How does a binder grip a site where oily side chains, positive charges and the backbone of a β-strand lie side by side? Each calls for different chemistry, and this bacterial addiction module toxin of the HicA family presented all of them to a nanobody. Every structure and binding outcome I describe was computed, and none was measured in a laboratory.

The target: MKAVCGKAFTRVLERHGWKLLRMKGSHDVYAKEGSVVRLSVPVHGNKPMRKGLLSFFLKMAGFSQKDLG

The starting nanobody: QVQLVESGGGSVQAGGSLRLSCVASGDIDGIEISGWFRQAPGKEREGVAALNWDDGSTYYADSVKGRFTVSLDNAKNTVYLQMNSLKPEDTALYYCAATTVMVLGNPLRLETLYWGQGTQVTVSA

Co-folded model of the target and the binder:
Amino acid sequence: MKAVCGKAFTRVLERHGWKLLRMKGSHDVYAKEGSVVRLSVPVHGNKPMRKGLLSFFLKMAGFSQKDLG
Amino acid sequence: QVQLVESGGGSVQAGGSLRLSCVASGDIDGIEISGWFRQAPGKEREGVAALNWDDGSTYYADSVKGRFTVSLDNAKNTVYLQMNSLKPEDTALYYCAATTVMVLGNPLRLETLYWGQGTQVTVSA
């Protein structure tokens, strides 16, 4: 699995129609029109997200590894 | 990473009460929903109650509605399950769960990311 920091992942989300809904502590919460899902993405500089968390976000957003590119 | 630690389980007679606690630690800023699930021997795990950490909304399975109350103490990062009017059917291993993903609608069917170890509740007739 490709290592991705929170900020990089939020850019992927924005490219796919997700928008920042709110900020909560060190997390940015994203929503997409027509989706019942909200994603609370940790943003800690360039620190990569843990693999389990990234995999979970990909699943919930309907993305594959290709979408990270 | 979020760690969840349950406590408060035990044995009571039917009609009794117990209060379960779940202390969250680690990267808790990302928790959107916490919930309680239970599993009786030979049965599938089922959602019992859930709470949205942002707005305080609560959700309950029909089988416990009116008897159980879920609440959050933000200062202690602790989610409680107050269980009243307990029945033998409530006997199960109770798990605390939390997720960084909110699904609108019924969060008792949410994809959970973090689980506690479970605490046993036994209700005798």

Numbering is sequential along each chain, with no antibody scheme. In the starting model, the binder's CDR3 ran along a target strand, with residues 100, 102 and 104 hydrogen-bonded, backbone to backbone, to Ser40, Arg38 and Val36. CDR1 met the target around Lys24, His27 and Ser40, while the binder's Glu32 and Asp54 paired with target Arg22. Each new design was built on the best so far, the incumbent, and compared with it.

## Asp54Tyr

With Asp54Tyr, the binder was predicted to perform like the incumbent. This CDR2 position exchanged its salt bridge to target Arg22 for packing against the same arginine. Aromatic rings can lie favorably against arginine, so one interaction may have paid for the other. The starting design stayed.

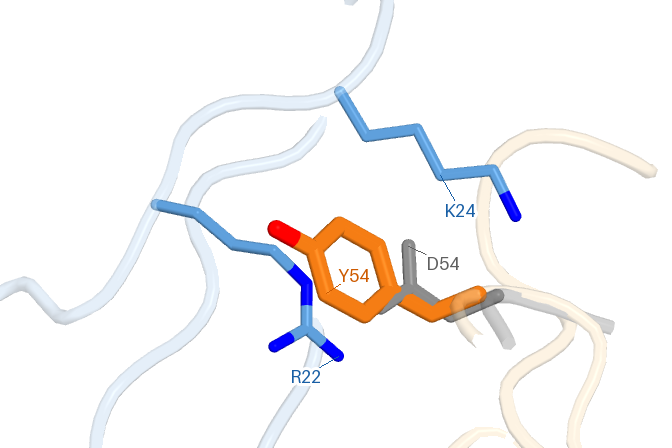
Asp54Tyr near target Arg22 and Lys24, with the old side chain gray, the new one orange and target residues blue. Throughout, dashed lines are the polar contacts of just the one model drawn; the text goes by what most predictions agree on, which may be fewer bonds.

## Ile28Thr+Thr100Phe

Next came Ile28Thr+Thr100Phe, a predicted improvement on the incumbent. Binder position 28 had no consistent target contact before or after. Phe100 kept the backbone bond to target Ser40 and added packing against His27, Leu53 and Phe57, while binder Leu113 also reached Leu53. The ring plausibly covered a nonpolar surface beyond threonine's reach, though this pair alone could not assign the credit. Both substitutions were carried forward.

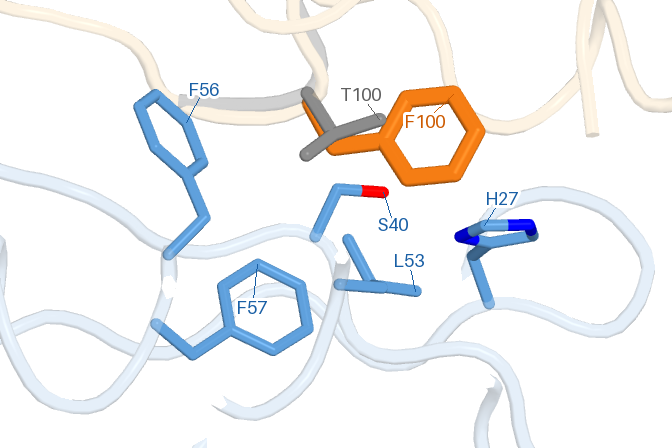
Thr100Phe among target His27, Ser40, Leu53, Phe56 and Phe57.

## Asp27Ala

Asp27Ala was classed, by prediction, as affinity-reducing. The binder's Asp27, in CDR1, had rested against the target's His27 and hydrogen-bonded to it. Alanine has no side-chain oxygen for that bond, a likely cost, but the variant could not be placed reliably on the target. The incumbent stood.

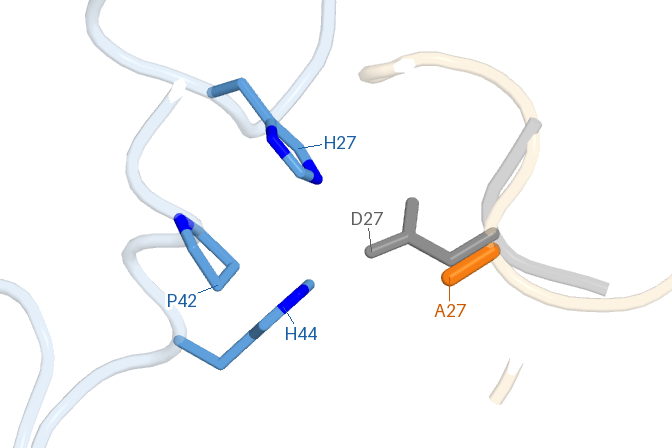
Asp27Ala beside target His27, Pro42 and His44.

## Asp27Asn

Given Asp27Asn, binding was expected to diminish. No dependable complex emerged here either. Asparagine retains aspartate's size and can still hydrogen-bond, so I inferred that the negative charge itself mattered beside target His27. Aspartate was kept.

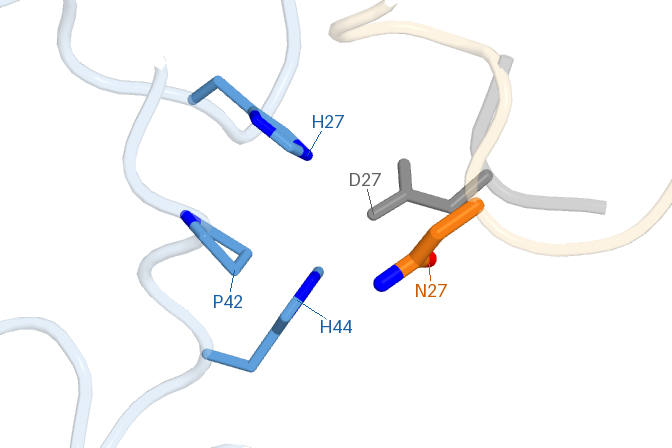
Asp27Asn with target His27, Pro42 and His44.

## Val101Arg

What Val101Arg produced was far weaker predicted binding. In CDR3, Val101 had nestled among the target's Leu39, Phe56, Phe57 and Met60. The variant's binding geometry was uncertain, but a long, charged side chain probably suited that hydrophobic cluster poorly, since burying a charge means stripping away its water. Valine stayed.

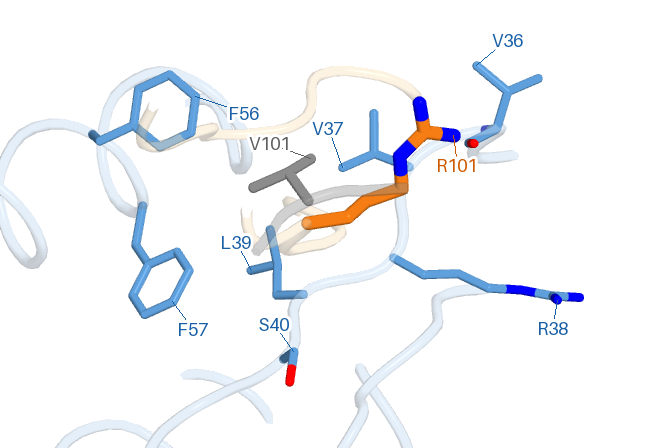
Val101Arg, laid onto the earlier design's pose, with target Val36 through Ser40, Phe56 and Phe57.

## Phe100Thr

As I read the prediction, Phe100Thr was a loss for binding. It removed the ring that had touched target His27, Leu53 and Phe57, and left the arrangement of the complex in doubt. Because binder Thr28 was still present, this reversal isolated position 100 and supported crediting phenylalanine in the earlier gain. Phe100 remained.

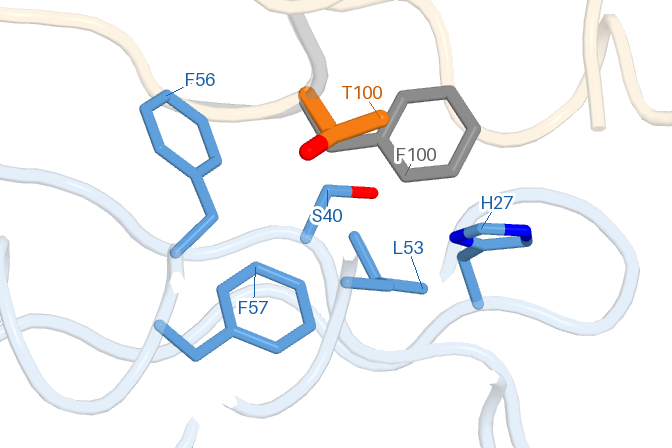
Phe100Thr amid target His27, Ser40, Leu53, Phe56 and Phe57.

## Ile31Trp

With Ile31Trp, the binder was predicted to underperform the incumbent by a wide margin. Ile31, in CDR1, had made a backbone hydrogen bond to target Lys24, which tryptophan could in principle also make, so that contact did not explain the loss. The bulky ring may have disturbed the loop, but there was no trustworthy complex to check. The design was dropped.

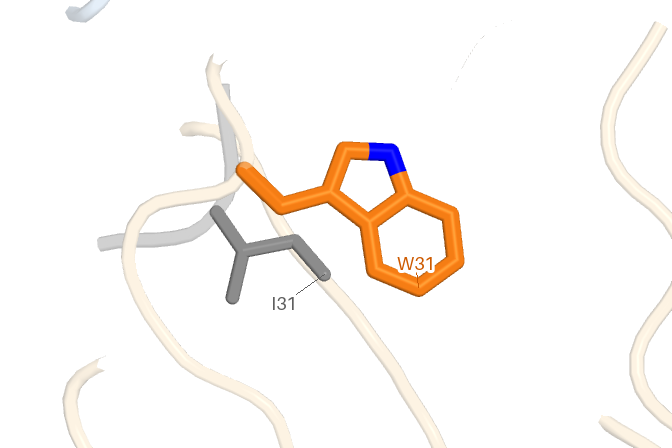
Ile31Trp, with no target residue close enough to be drawn.

## Asp54Ser+Thr112Leu

Asp54Ser+Thr112Leu brought essentially no predicted change from the incumbent. Ser54 replaced the salt bridge to target Arg22 with a hydrogen bond, perhaps an adequate exchange. In CDR3, Thr112 had only grazed target Phe56, and leucine found no lasting contact. Neither substitution was kept.

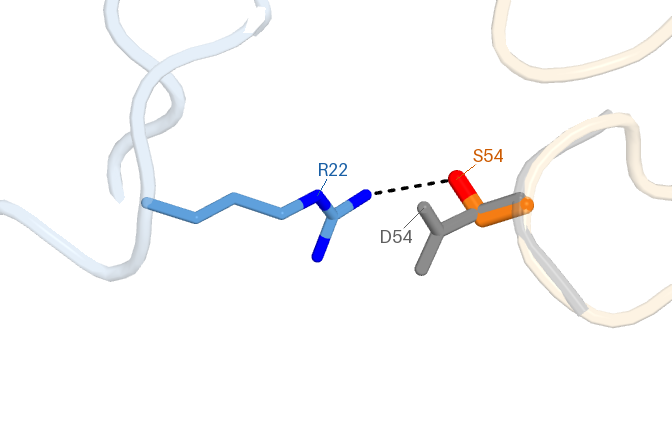
Asp54Ser beside target Arg22.

## Asp54Thr

The prediction classed Asp54Thr as affinity-neutral. Threonine, too, hydrogen-bonded to target Arg22 in place of the salt bridge. With tyrosine, serine and threonine all tolerated, binder position 54 apparently needed no charge, possibly because Glu32 also paired with that arginine. The incumbent was unchanged.

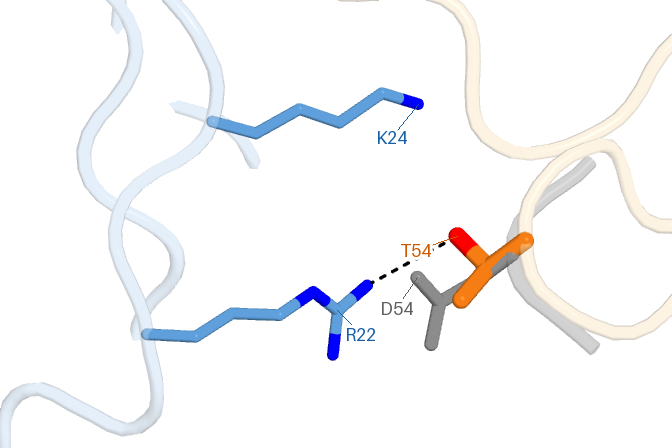
Asp54Thr near target Arg22 and Lys24.

## Asp27Ser

Given Asp27Ser, the expectation was diminished binding. Serine offered target His27 only a short, neutral hydroxyl, and the binder's placement became unclear. Alanine, asparagine and serine had now all fallen short, which strengthened the case for a carboxylate here. Asp27 stayed.

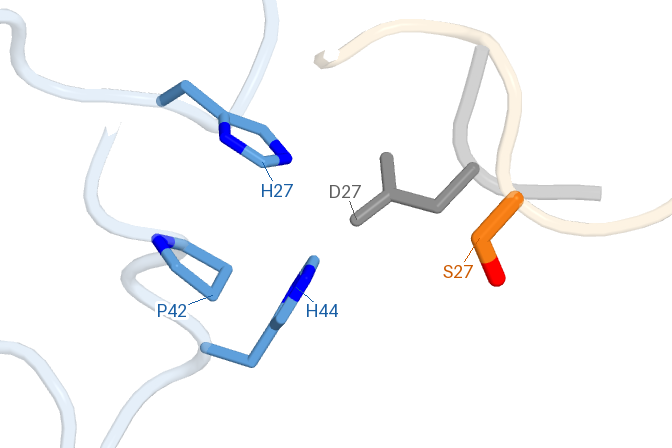
Asp27Ser alongside target His27, Pro42 and His44.

## Gly30Lys

What Gly30Lys gave was much weaker computed binding. Gly30 had brought the CDR1 backbone close enough to hydrogen-bond to target Ser40. Glycine permits close approaches and unusual backbone angles, and lysine may have spoiled either, though no convincing bound structure was available to show which. Glycine was retained.

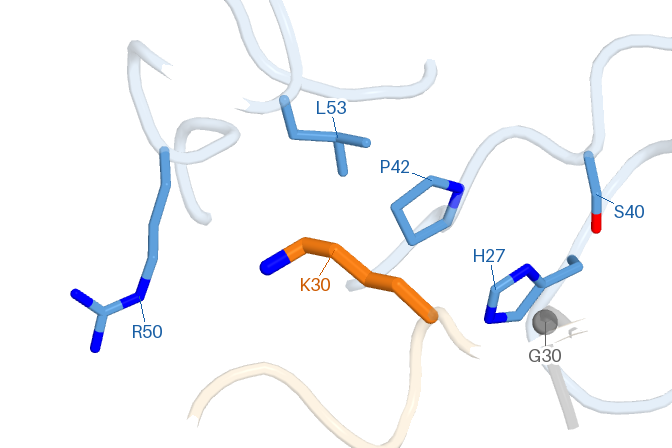
Gly30Lys among target His27, Ser40, Pro42, Arg50 and Leu53.

## Phe100Ala

The way I saw it, Phe100Ala was a large predicted loss for binding. The model did not settle on a complex, but a methyl group could hardly have spanned target His27, Leu53 and Phe57 as the ring had. The drop exceeded that with threonine, consistent with a need for bulk. The incumbent held.

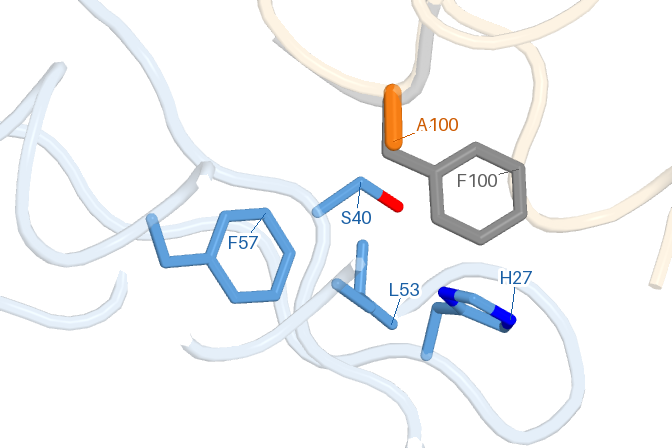
Phe100Ala with target His27, Ser40, Leu53 and Phe57.

## Met102Ser

With Met102Ser, the binder was predicted to outperform the incumbent by far. Methionine had lain against target Arg38; serine gave that up but kept the backbone bond to it. Elsewhere, binder Asp29 gained a backbone hydrogen bond to target Lys24, and binder Val103 gained packing against Val37. Why would a smaller side chain help? Perhaps a compact, polar residue beside the arginine let the loops seat more closely. This design became the incumbent.

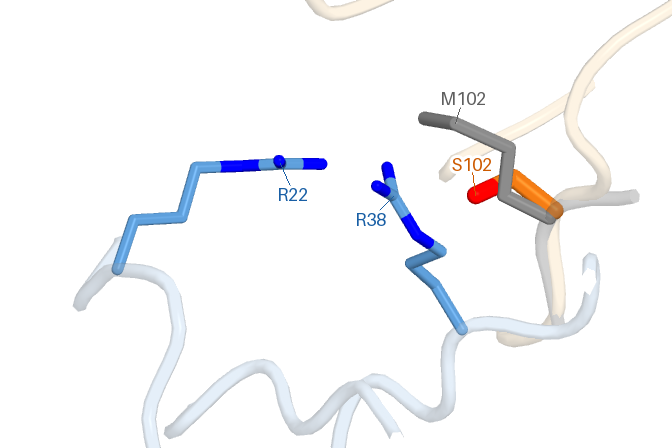
Met102Ser near target Arg22 and Arg38.

## Asn52Phe

Asn52Phe came out as a steep predicted regression from the incumbent. Neither residue at this CDR2 position touched the target consistently. Yet binder Asp54 lost its packing against target Arg22, and binder Val103 lost Val36 and Val37. I suspected that the larger ring displaced neighboring parts of the binder. Asn52 stayed.

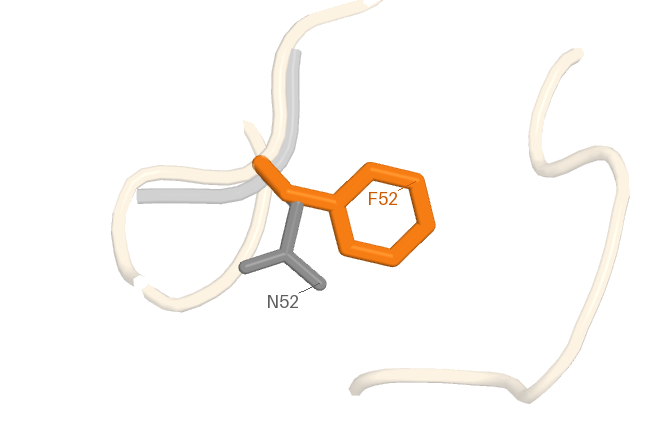
Asn52Phe, with no target residue near enough to appear.

## Leu104Gln+Leu113Val

Leu104Gln+Leu113Val was classed as strongly affinity-reducing in the prediction. In CDR3, Gln104 preserved the backbone bond and packing with target Val36 but lost leucine's contact with Arg38. The shorter Val113 still reached target Phe56 but no longer Leu53, and binder Glu111 lost touch with Met60. Thinner packing was the likely cause, though neither substitution could be blamed alone. Both were discarded.

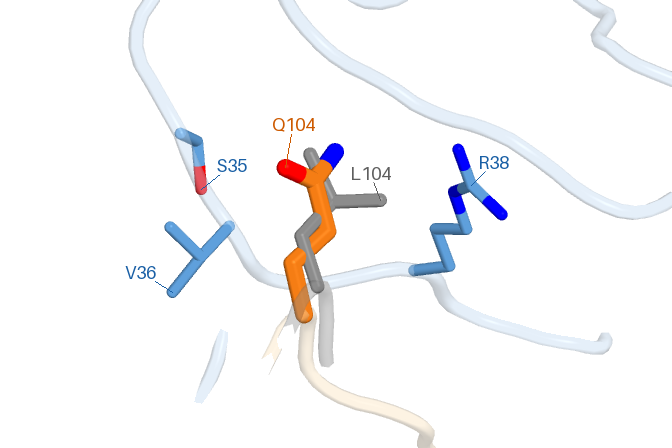
Leu104Gln beside target Ser35, Val36 and Arg38.

## Thr112Met

Given Thr112Met, binding was expected to improve. Threonine had just brushed target Phe56, methionine made no persistent target contact, and binder Val103 lost its packing against Val36. The contacts therefore did not explain the gain. The substitution was carried forward.

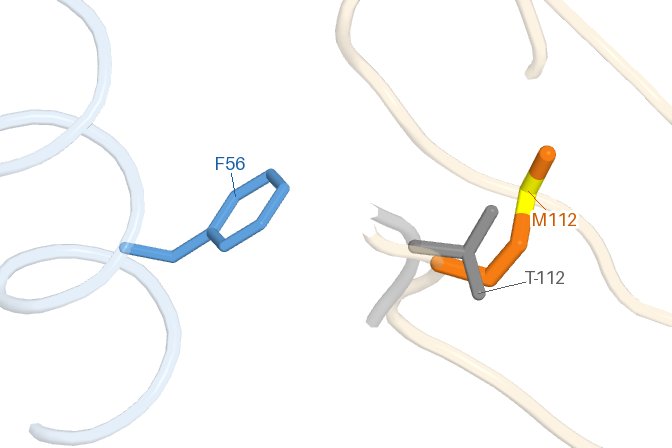
Thr112Met near target Phe56.

## Phe100Gln+Leu104Ile

What Phe100Gln+Leu104Ile produced was far weaker modelled binding. Gln100 kept the backbone bond to target Ser40 and still touched Leu53 and Phe57, but lost His27. Ile104 retained leucine's contacts with target Val36 and Arg38, and binder Val103 regained Val36. A polar amide in place of the ring seemed the likelier cause, given the other results at position 100, but isoleucine was never tested alone. Neither was kept.

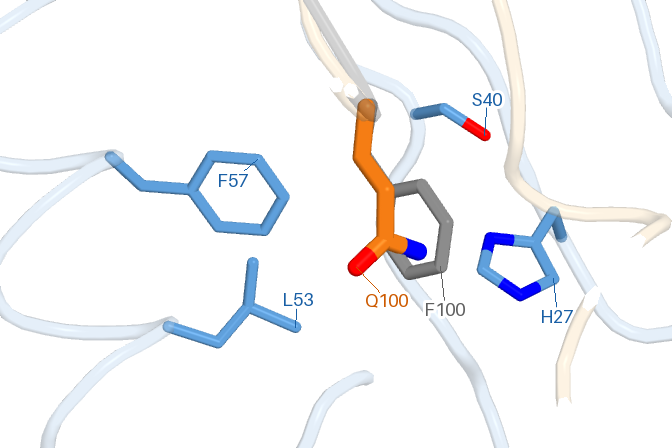
Phe100Gln among target His27, Ser40, Leu53 and Phe57.

## The final design and the target's preferences

The best design carried Ile28Thr+Thr100Phe+Met102Ser+Thr112Met. It was predicted to bind far better than the starting nanobody, and its interface was modelled with confidence.

Its sequence: QVQLVESGGGSVQAGGSLRLSCVASGDTDGIEISGWFRQAPGKEREGVAALNWDDGSTYYADSVKGRFTVSLDNAKNTVYLQMNSLKPEDTALYYCAATFVSVLGNPLRLEMLYWGQGTQVTVSA

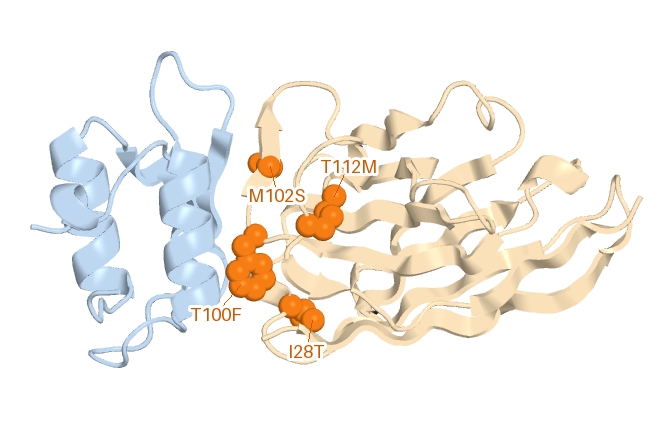
The whole final complex, with the target pale blue, the binder pale orange and the side chains that differ from the start as orange spheres.

So what did this target want? The predictions favored a CDR3 whose backbone paired with the target strand at Val36, Arg38 and Ser40, and whose side chains covered the neighboring hydrophobic surface. On the binder, that meant an aromatic ring at 100, a compact nonpolar residue at 101 and a small serine at 102. Leucines at 104 and 113 were favored too, though changed only in paired substitutions, and Glu111 supplied a salt bridge to target Lys59. Methionine was preferred at 112 for reasons that remained unclear.

Outside CDR3, the predictions favored aspartate at binder position 27, facing the target's histidine, and glycine at 30, while position 54 accepted several ways of meeting target Arg22. They argued against neutralizing position 27, removing the ring at 100, placing long positive side chains at 30 or 101, and introducing bulky aromatics at 31 or 52.